# Reshaping a minibinder against a DUF4440 protein

The binder covered a surface made largely of strands, flanked by loops and helices, on a DUF4440 domain-containing protein from Bacteroidota. Aliphatic and aromatic side chains lay there among charged ones. All structures and binding outcomes described here came from computation, not from experiment.

Target sequence: MKKHNTLLLMLFFTTIAFAQGAIENHKKQFQTLVQESFDEIWSKLEAKNIEKYYTKDFLLLEHGEVWNNDTIATYLNKAKLNLPIQKRVNKIEIIDVKVTNKTAWVAYHNYATISIDDKIIRKVHWLESATAILTDKGWKFDMLHSTRVKSE

Starting binder, 86 residues: DDDLDELEDIGEDFIKDGYSRDEIIDLMREIIDELRKDDDEHAQTFLDDILAKLEDSDNLSYSELIDLLRQLIAVIRAIKDEFRAG

Modelled complex:
């Protein structure tokens, strides 16, 4: 009797440990993916990198507006021409991620430091969520919603 | 918002056209006054540096004045809620 209960508890415990490991791997995977998408698209201001991270039908919901990849590319190309050069560095902190089959959602803090000539002119914080789909070229985001967090 | 949009547009116009040194300095002081309404510590410290340059010497070249105006326009853009997260 007690040996059977011990075996059942051990099997239950190992199943929990396996599920916890998968969750940790997904958080690491999506932390990397989100971080790279901001580094390669929004920090570098490179419209050519959009298709590596976003689906063709990607939607960005921010500031009460809906943007698509063409609107984003126009924004990046215009921003790239602005002087003086502003350096943007993002730091992504995952809140949670859930993967179901070939879809996922991820929620995260997005912190940015904006500087000119190595002097910080602004620090910004957003709360964001994104959905992703697994494509033949890997995970890509198909929607992102962002809300600016302001200090009280 | 509308005030910052207007100042950004005027600032870009001043960069493209040959306004006098006094007109440029007056515009920059107006921009700084408007930007002082923001409570971000980093932006305010950056503005202090620009204002000190305006007050410390009348030896700034026209090109240097235009460079400072460009920096003020960049601060306008940073303060406007136009930073896109993604």
């Amino acid at each position: 009797m007690k040996k059977h209960n011990t075996l059942l508890l051990m099997l239950f415990f190992t199943t929990i440990a396996f599920a916890q490991g998968a969750i940790e791997n997904h958080k690491k995977q999506f932390q990397t993916l989100v971080q790279e998408s901001f580094d390669e698209i929004w920090s570098k201001l490179e419209a050519k990198n959009i298709e590596k991270y976003y689906t063709k039908d990607f939607l960005l919901l921010e500031h009460g507006e809906v943007w698509n990849n063409d609107t984003i590319a126009t924004y990046l190309n215009k921003a790239k021409l602005n002087l003086p050069i502003q350096k943007r560095v993002n730091k992504i902190e995952i809140i949670d991620v859930k993967v179901t089959n070939k879809t996922a959602w991820v929620a995260y803090h997005n912190y940015a430091t904006i500087s000119i000539d190595d002097k910080i002119i602004r620090k910004v914080h957003w709360l964001e969520s994104a959905t992703a789909i697994l494509t033949d070229k890997g995970w890509k985001f198909d929607m992102l919603h962002s809300t600016r967090v302001k200090s009280e | 918002d509308d005030d910052l949009d207007e100042l950004e547009d005027i600032g870009e116009d001043f960069i493209k056209d040959g306004y006098s040194r006094d007109e440029i300095i007056d515009l920059m002081r107006e921009i700084i006054d408007e930007l002082r309404k923001d409570d971000d510590e980093h932006a305010q410290t950056f503005l202090d540096d620009i204002l000190a340059k305006l007050e410390d010497s009348d030896n700034l070249s026209y090109s240097e004045l235009i460079d400072l105006l460009r920096q003020l326009i960049a601060v306008i853009r940073a303060i406007k809620d136009e930073f896109r997260a993604g």

At the outset, the binder's third and fourth helices and the loop before the third lay against the target's Ile116 to Lys123 stretch and the loop bearing Pro84. The binder's C-terminal tail reached toward the target's Trp42, Glu62, Trp67 and Arg88. Each candidate was made from, and compared with, the incumbent, meaning the best design up to that point.

## 1. p.Asp38Tyr

The binder's Asp38, in a loop, formed a salt bridge with the target's Arg122. Replacing it with tyrosine left predicted binding essentially unchanged. The ring found no lasting partner, so the bridge appeared dispensable.

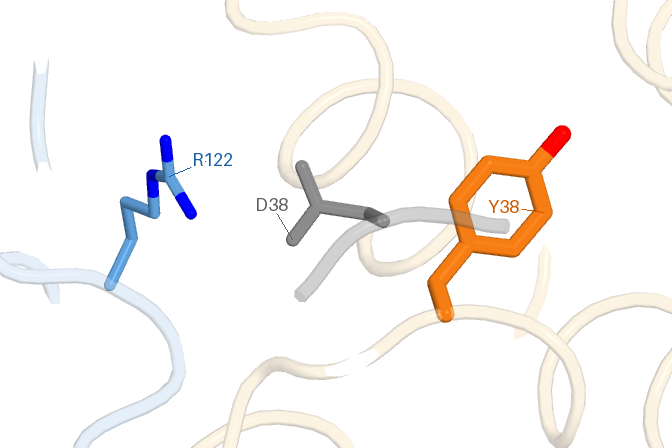
The p.Asp38Tyr replacement beside target Arg122, with the old side chain gray, the new one orange and target residues blue. Here and below, any dashes link polar atoms that lie close in one sampled model; some don't hold up in repeat predictions, and the text doesn't count them.

## 2. p.Ala85Gly

In the binder's tail, Ala85 rested on target Trp126 and made backbone hydrogen bonds to target Glu62 and Arg88. The predicted effect of glycine was neutral. Only the bond to Arg88 remained, and binder Arg84 lost its salt bridge to Glu62, suggesting that the tail could spare these contacts.

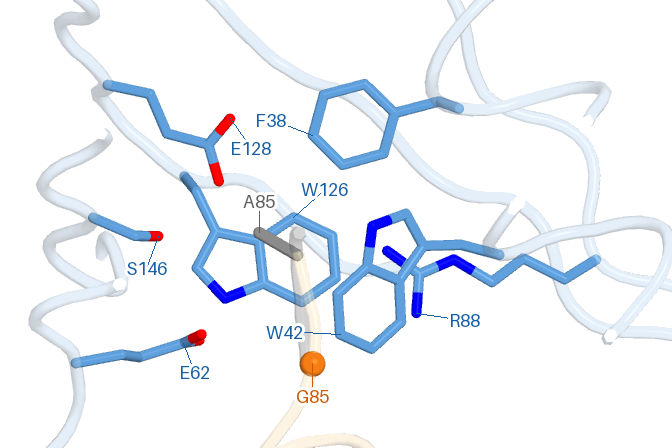
Position 85 in p.Ala85Gly, with target residues including Glu62, Arg88 and Trp126.

## 3. p.Arg70Ala

Arg70, on the binder's fourth helix, lay against target Leu83. Trimming it to alanine brought no appreciable predicted gain or loss. Alanine only grazed the target's Leu83 and Pro84, so the long side chain had probably contributed little.

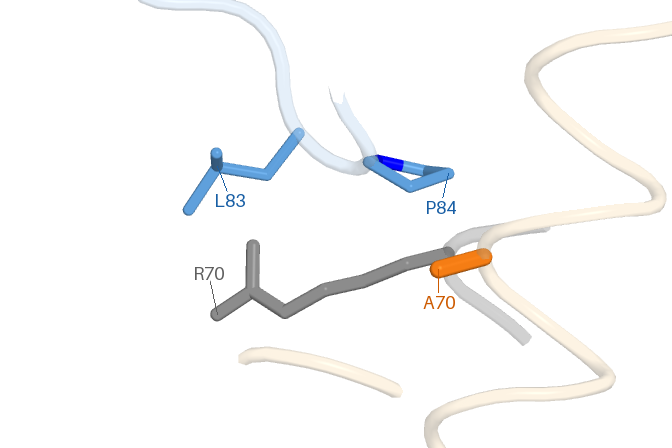
The p.Arg70Ala replacement next to target Leu83 and Pro84.

## 4. p.Gly86Ser

The binder's last residue, Gly86, lightly brushed the target's Phe38, Trp42, Leu60, Glu62, Arg88 and Glu128. Serine was predicted to impair binding. This candidate could not be placed reliably on the target, so its contacts were unknown, and crowding by the added side chain was only a guess.

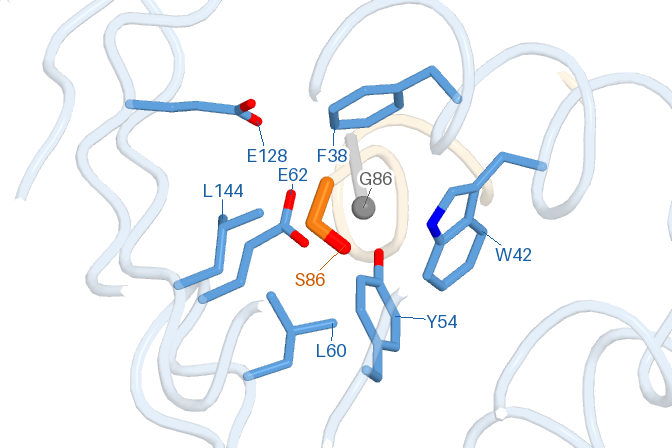
The p.Gly86Ser site, with target residues including Phe38, Trp42, Leu60 and Glu62.

## 5. p.His42Asp

His42, in the loop before the binder's third helix, leaned on target Ile120 and Lys123. Aspartate gave a predicted gain, and this candidate became the incumbent.

The new residue kept the same neighbors. Elsewhere, binder Asp49 settled against target Lys119 and binder Gly86 gained a backbone hydrogen bond to target Glu62, while binder Arg84 loosened its hold. A negative charge plausibly suited the target's nearby Arg122 and Lys123, although Asp42 formed no salt bridge.

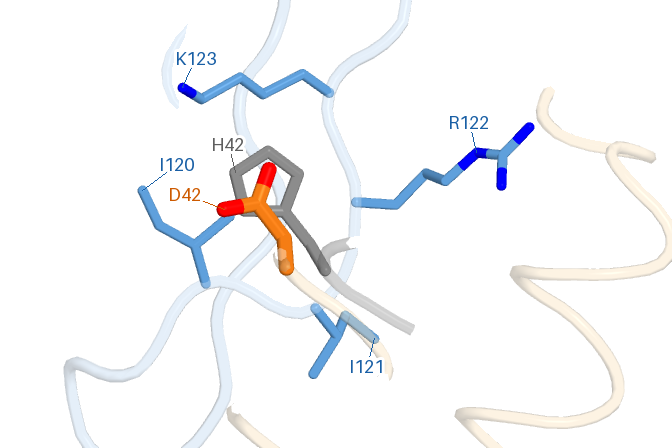
The p.His42Asp replacement alongside target Ile120, Ile121, Arg122 and Lys123.

## 6. p.Gln71Lys

On the binder's fourth helix, Gln71 packed against target Pro84 and Ile116. Lysine was predicted to stabilize the complex, and it joined Asp42 in the incumbent.

Lys71 preserved that packing and added a salt bridge to target Asp117. Its hydrocarbon stem probably served the nonpolar pair while its amine reached the acid. Binder Asp42 also shifted from target Ile120 toward Arg122 and hydrogen-bonded to the backbone of Lys123.

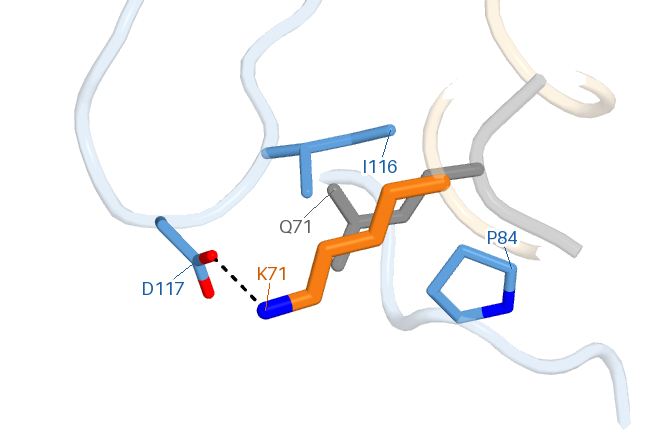
The p.Gln71Lys replacement with target Pro84, Ile116 and Asp117.

## 7. p.Phe83Val

Phe83 in the binder's tail contacted target Ile114, Arg122 and Val124, and its backbone bonded to target Trp126. With valine, predicted binding stayed about level. The smaller residue left Arg122 but kept the other contacts and packed on Trp126, so an aromatic ring seemed unnecessary in this arrangement of the tail.

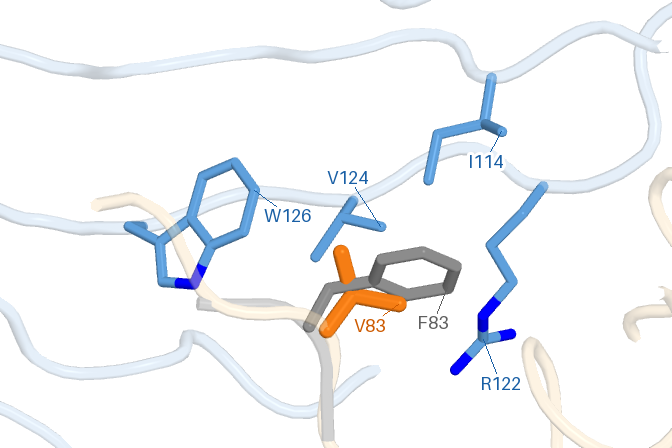
The p.Phe83Val replacement among target Ile114, Arg122, Val124 and Trp126.

## 8. p.Ala43Val

The binder's loop residue Ala43 sat against target Ile121. Valine produced a large predicted loss. It still touched Ile121, but binder Asp42 lost its packing on target Arg122 and Lys123 and its hydrogen bond to the latter's backbone. The branched side chain probably pushed the loop out of position.

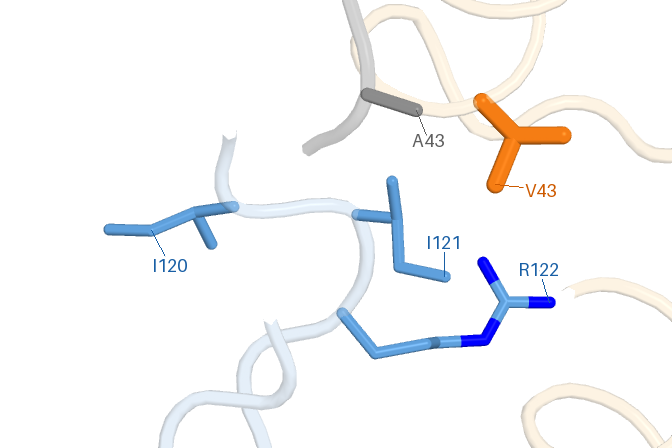
The p.Ala43Val replacement facing target Ile120, Ile121 and Arg122.

## 9. p.Thr45Trp

Thr45, on the binder's third helix, lay on target Lys119. Tryptophan was predicted to destabilize the complex severely. The binder shifted on the target, leaving the indole hardly in contact with Lys119. Binder Asp49 came off that lysine, and Asp42 lost its hydrogen bond to target Lys123. The ring was presumably too bulky for the original placement.

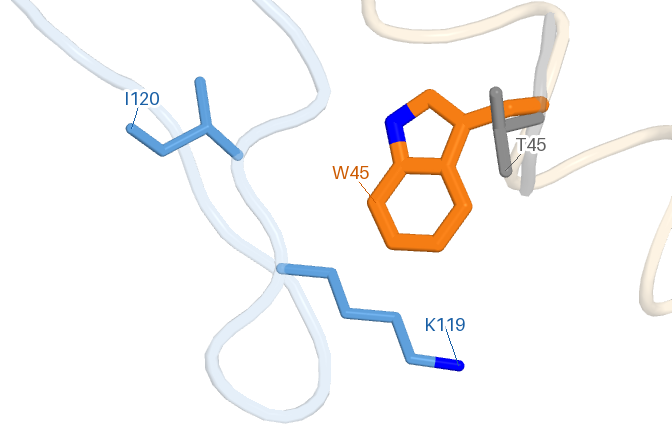
The p.Thr45Trp replacement near target Lys119 and Ile120, with the old binder superimposed on the new pose.

## 10. p.Ala78Tyr

Ala78, on the binder's fourth helix, made a backbone hydrogen bond to target Arg122. For tyrosine, the predicted effect was negative.

Tyr78 kept that bond, hydrogen-bonded to target Gln86 and packed against it and target Ile114, Ile121 and Arg122. However, binder Phe83 lost its contact with Arg122 and its backbone bond to target Trp126. The ring may have gained its contacts at the tail's expense.

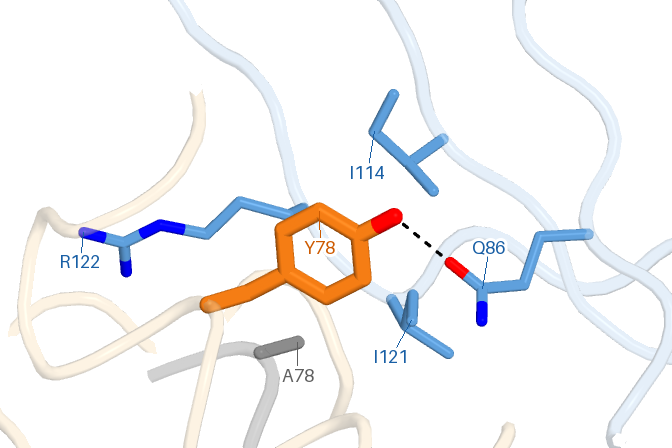
The p.Ala78Tyr replacement with target Gln86, Ile114, Ile121 and Arg122.

## 11. p.Arg84Gln

The binder's Arg84 lay on target Glu62 and Trp67, formed salt bridges with Glu62 and Glu65, and bonded through its backbone to target Arg88. Glutamine made no real difference to predicted binding. It gave up the bridges, kept the backbone bond and packed on target Trp67 and Tyr75. The charge pairs may have offered little net benefit, as is common near solvent.

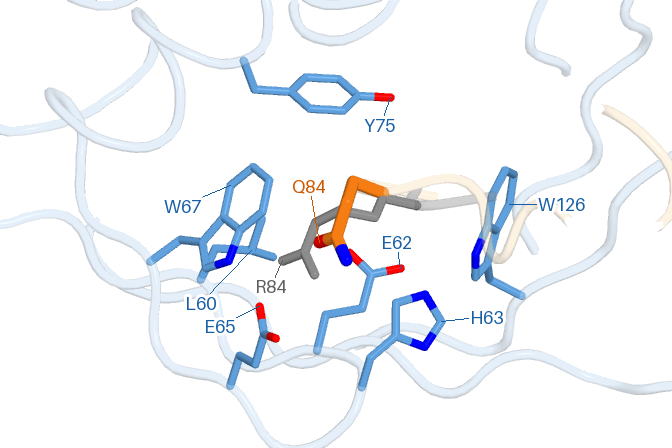
The p.Arg84Gln site, with target residues including Glu62, Glu65, Trp67 and Tyr75.

## 12. p.Ala74His/p.Glu82Lys

Ala74, on the binder's fourth helix, packed on target Pro84, while Glu82 in the tail only skimmed target His63 and Arg148. Together, the replacements were predicted to impair binding sharply.

His74 touched target Ile85 instead of Pro84, and Lys82 lay on His63 with a backbone bond to Arg148. Crowding at the helix or a positive charge near Arg148 could have been responsible, but neither replacement was tried alone.

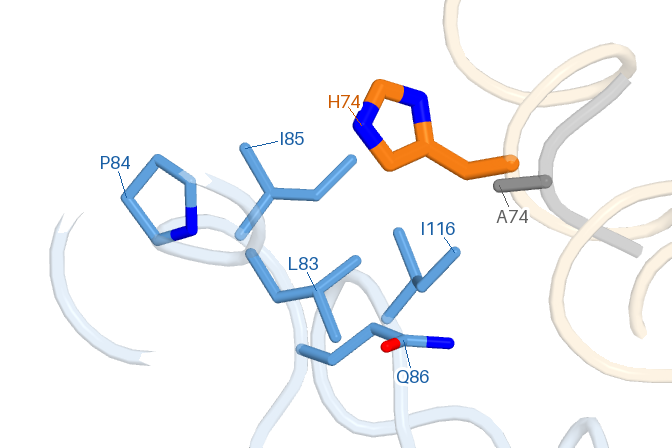
The p.Ala74His replacement, with target residues including Leu83, Pro84 and Ile85.

## 13. p.Lys71Asn

The binder's Lys71 spanned target Pro84 and Ile116 and paired with Asp117. Asparagine led to a predicted loss. It reached only Pro84, apparently being too short to cover Ile116, and it had no charge to offer Asp117.

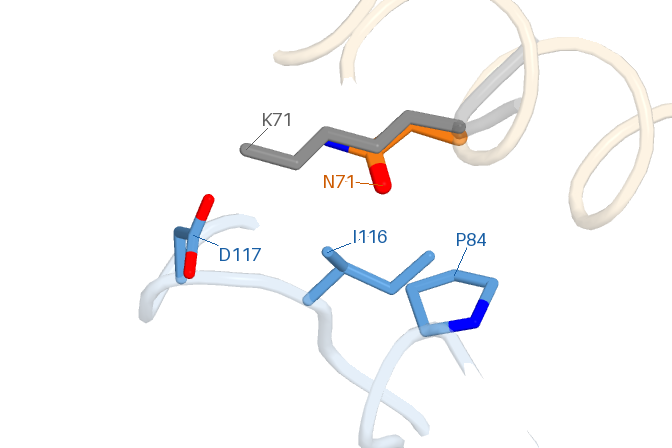
The p.Lys71Asn replacement with target Pro84, Ile116 and Asp117.

## 14. p.Phe46Tyr/p.Ala85Ser

Phe46, on the binder's third helix, nestled against target Ile116, Lys119 and Ile121. Binder Ala85 touched target Trp126 and bonded through its backbone to Glu62 and Arg88. Adding a hydroxyl to each was predicted to destabilize the complex.

Tyr46 gained a hydrogen bond to target Asp117, and Ser85 bonded to target Glu62, Glu128 and Ser146, but binder Asp42 lost its hold on target Arg122 and Lys123. The new bonds perhaps failed to repay that loss and the cost of shedding water. Neither replacement could be singled out.

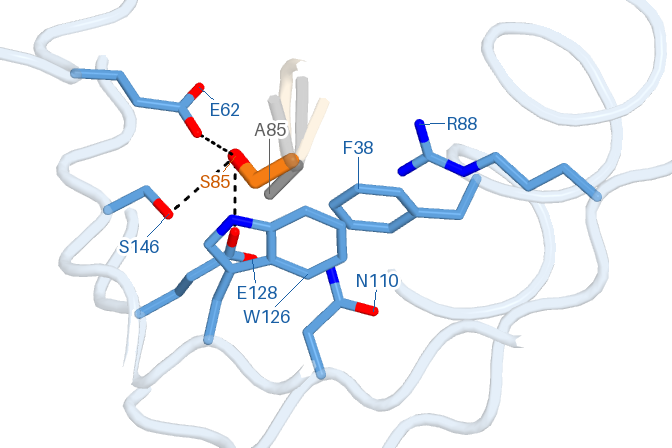
The p.Ala85Ser replacement, with target residues including Glu62, Glu128 and Ser146.

## 15. p.Lys71His

Histidine took the place of binder Lys71, the salt-bridge partner of target Asp117. The predicted effect was strongly negative. His71 still packed on target Pro84 and Ile116 and hydrogen-bonded to Asp117. A mostly neutral ring seemed a poor substitute for a flexible cation, though the contacts did not explain so large a loss.

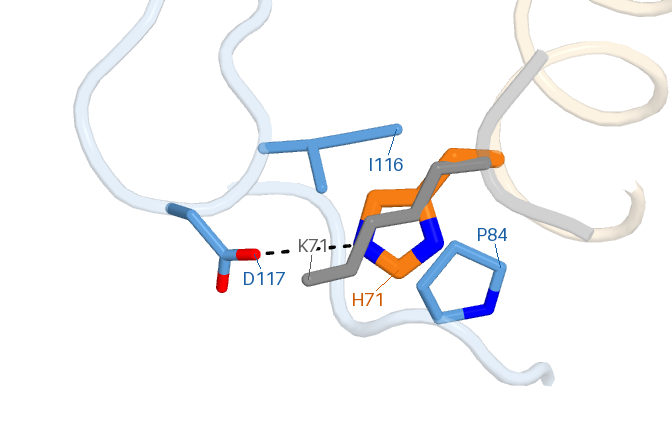
The p.Lys71His replacement with target Pro84, Ile116 and Asp117.

## 16. p.Lys71Phe

Phenylalanine put a wholly nonpolar side chain where binder Lys71 had met target Pro84, Ile116 and Asp117. A large predicted loss followed. The ring lay on target Ile116 and Lys119, abandoning Pro84 and Asp117, while binder Ala43 left target Ile121 and Asp42 lost its bond to target Lys123. Its bulk may have disturbed the seating of that loop.

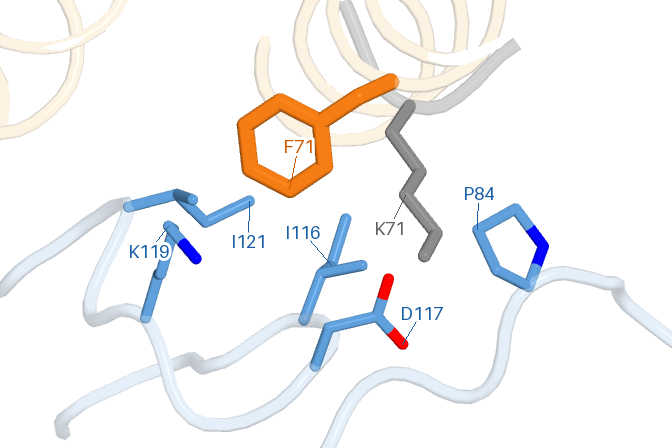
The p.Lys71Phe site, with target residues including Pro84, Ile116, Asp117 and Lys119.

## 17. p.Lys71Glu

Glutamate reversed the charge that binder Lys71 presented to target Asp117. This was predicted to impair binding. Packing on target Pro84 and Ile116 survived, but like charges now stood close together and probably repelled. Since both rings had fared worse still, shape appeared to matter here as well as charge.

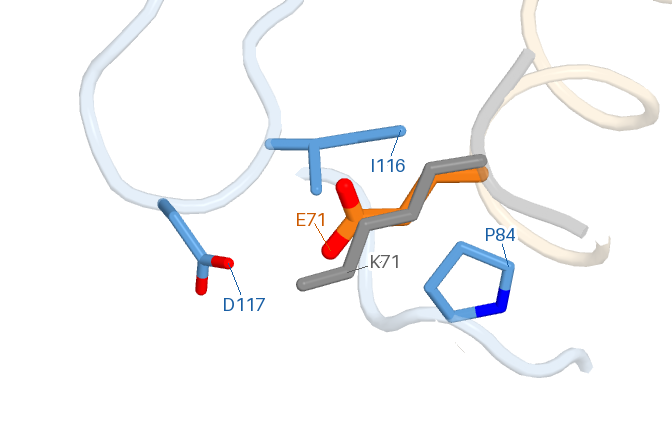
The p.Lys71Glu replacement with target Pro84, Ile116 and Asp117.

## 18. p.Arg84Val/p.Ala85Pro

In the binder's tail, Arg84 paired with target Glu62 and Glu65 and lay on Trp67, while Ala85 rested on target Trp126. Both made backbone bonds to target Arg88. The double replacement was predicted to improve binding and was carried into the incumbent.

The tail rearranged. Val84 packed on target Val124, and Pro85 met target Trp42, Trp67 and Tyr75 while keeping its bond to Arg88. Binder Phe83 moved to target Glu62, His63 and Trp67. Binder Asp81 formed salt bridges with target Arg122 and Arg148, and binder Glu82 made a backbone bond to Arg122. Proline packs well on aromatic rings and may also have stiffened the tail, but the gain belonged to the pair.

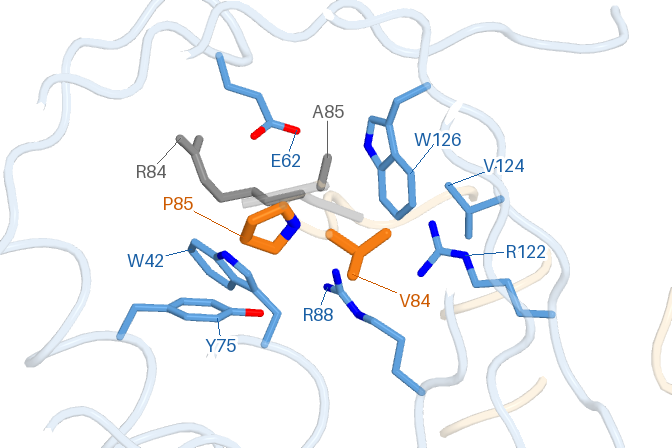
The p.Arg84Val/p.Ala85Pro replacements, with target residues including Trp42, Tyr75, Arg88 and Val124.

## 19. p.Ala78Tyr/p.Phe83Glu

Binder Ala78 now packed on target Arg122, and binder Phe83 on target Glu62, His63 and Trp67. Replacing both gave a heavy predicted loss.

Tyr78 again hydrogen-bonded to target Gln86 and packed on Ile114, Ile121 and Arg122. Glu83 retained only target His63, and binder Val84 slid from target Val124 to Trp126. Tyrosine had been unfavorable alone in an earlier incumbent. Trading a ring for an acid near Glu62 may have added to the cost, though that was not tested separately.

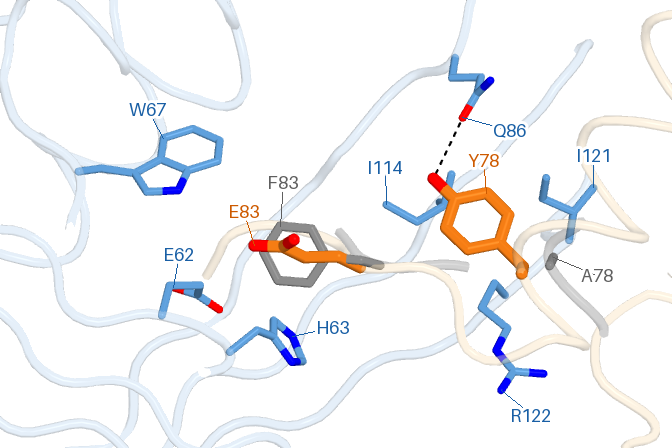
The p.Ala78Tyr/p.Phe83Glu replacements, with target residues including Glu62, His63, Trp67, Gln86 and Arg122.

## The resulting design and the target's preferences

The best design was candidate 18, carrying p.His42Asp/p.Gln71Lys/p.Arg84Val/p.Ala85Pro. It showed a large predicted gain over the starting binder, and its interface was modelled with confidence.

Final binder: DDDLDELEDIGEDFIKDGYSRDEIIDLMREIIDELRKDDDEDAQTFLDDILAKLEDSDNLSYSELIDLLRKLIAVIRAIKDEFVPG

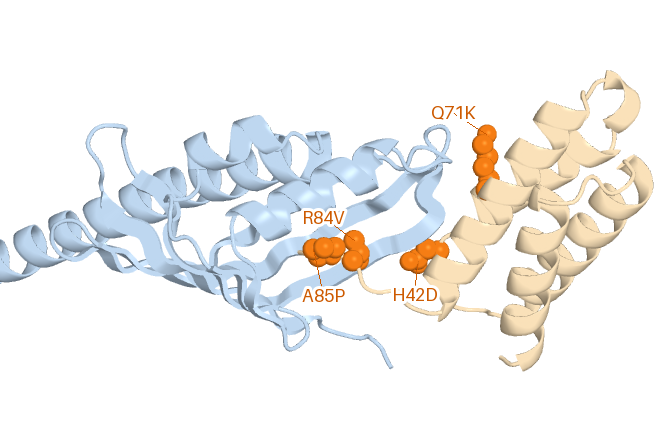
The whole final complex, with the target pale blue, the binder pale orange and side chains that differ from the start as orange spheres.

Along the target's Ile116 to Lys123 stretch, the predictions favored aspartate at binder position 42, beside target Arg122 and Lys123, and a long, flexible cation at 71, lying over target Pro84 and Ile116 to reach Asp117. Binder Phe46 covered target Ile116, Lys119 and Ile121, with the binder's small Ala43, Thr45 and Ala78 fitting closely nearby.

In the tail, they favored the nonpolar pair Val84 and Pro85, set against the target's Val124 and its aromatic Trp42, Trp67 and Tyr75. That arrangement included a backbone bond to target Arg88, binder Phe83 on Trp67 and binder Asp81 between target Arg122 and Arg148. The original side chains at binder positions 38 and 70 appeared expendable.

The predictions argued against added bulk at binder positions 43, 45 and 78, against rings, acids or short side chains at 71 and, less certainly, against serine in place of the terminal glycine. Extra hydrogen bonds or packing were not favored when they came with the loss of neighboring contacts.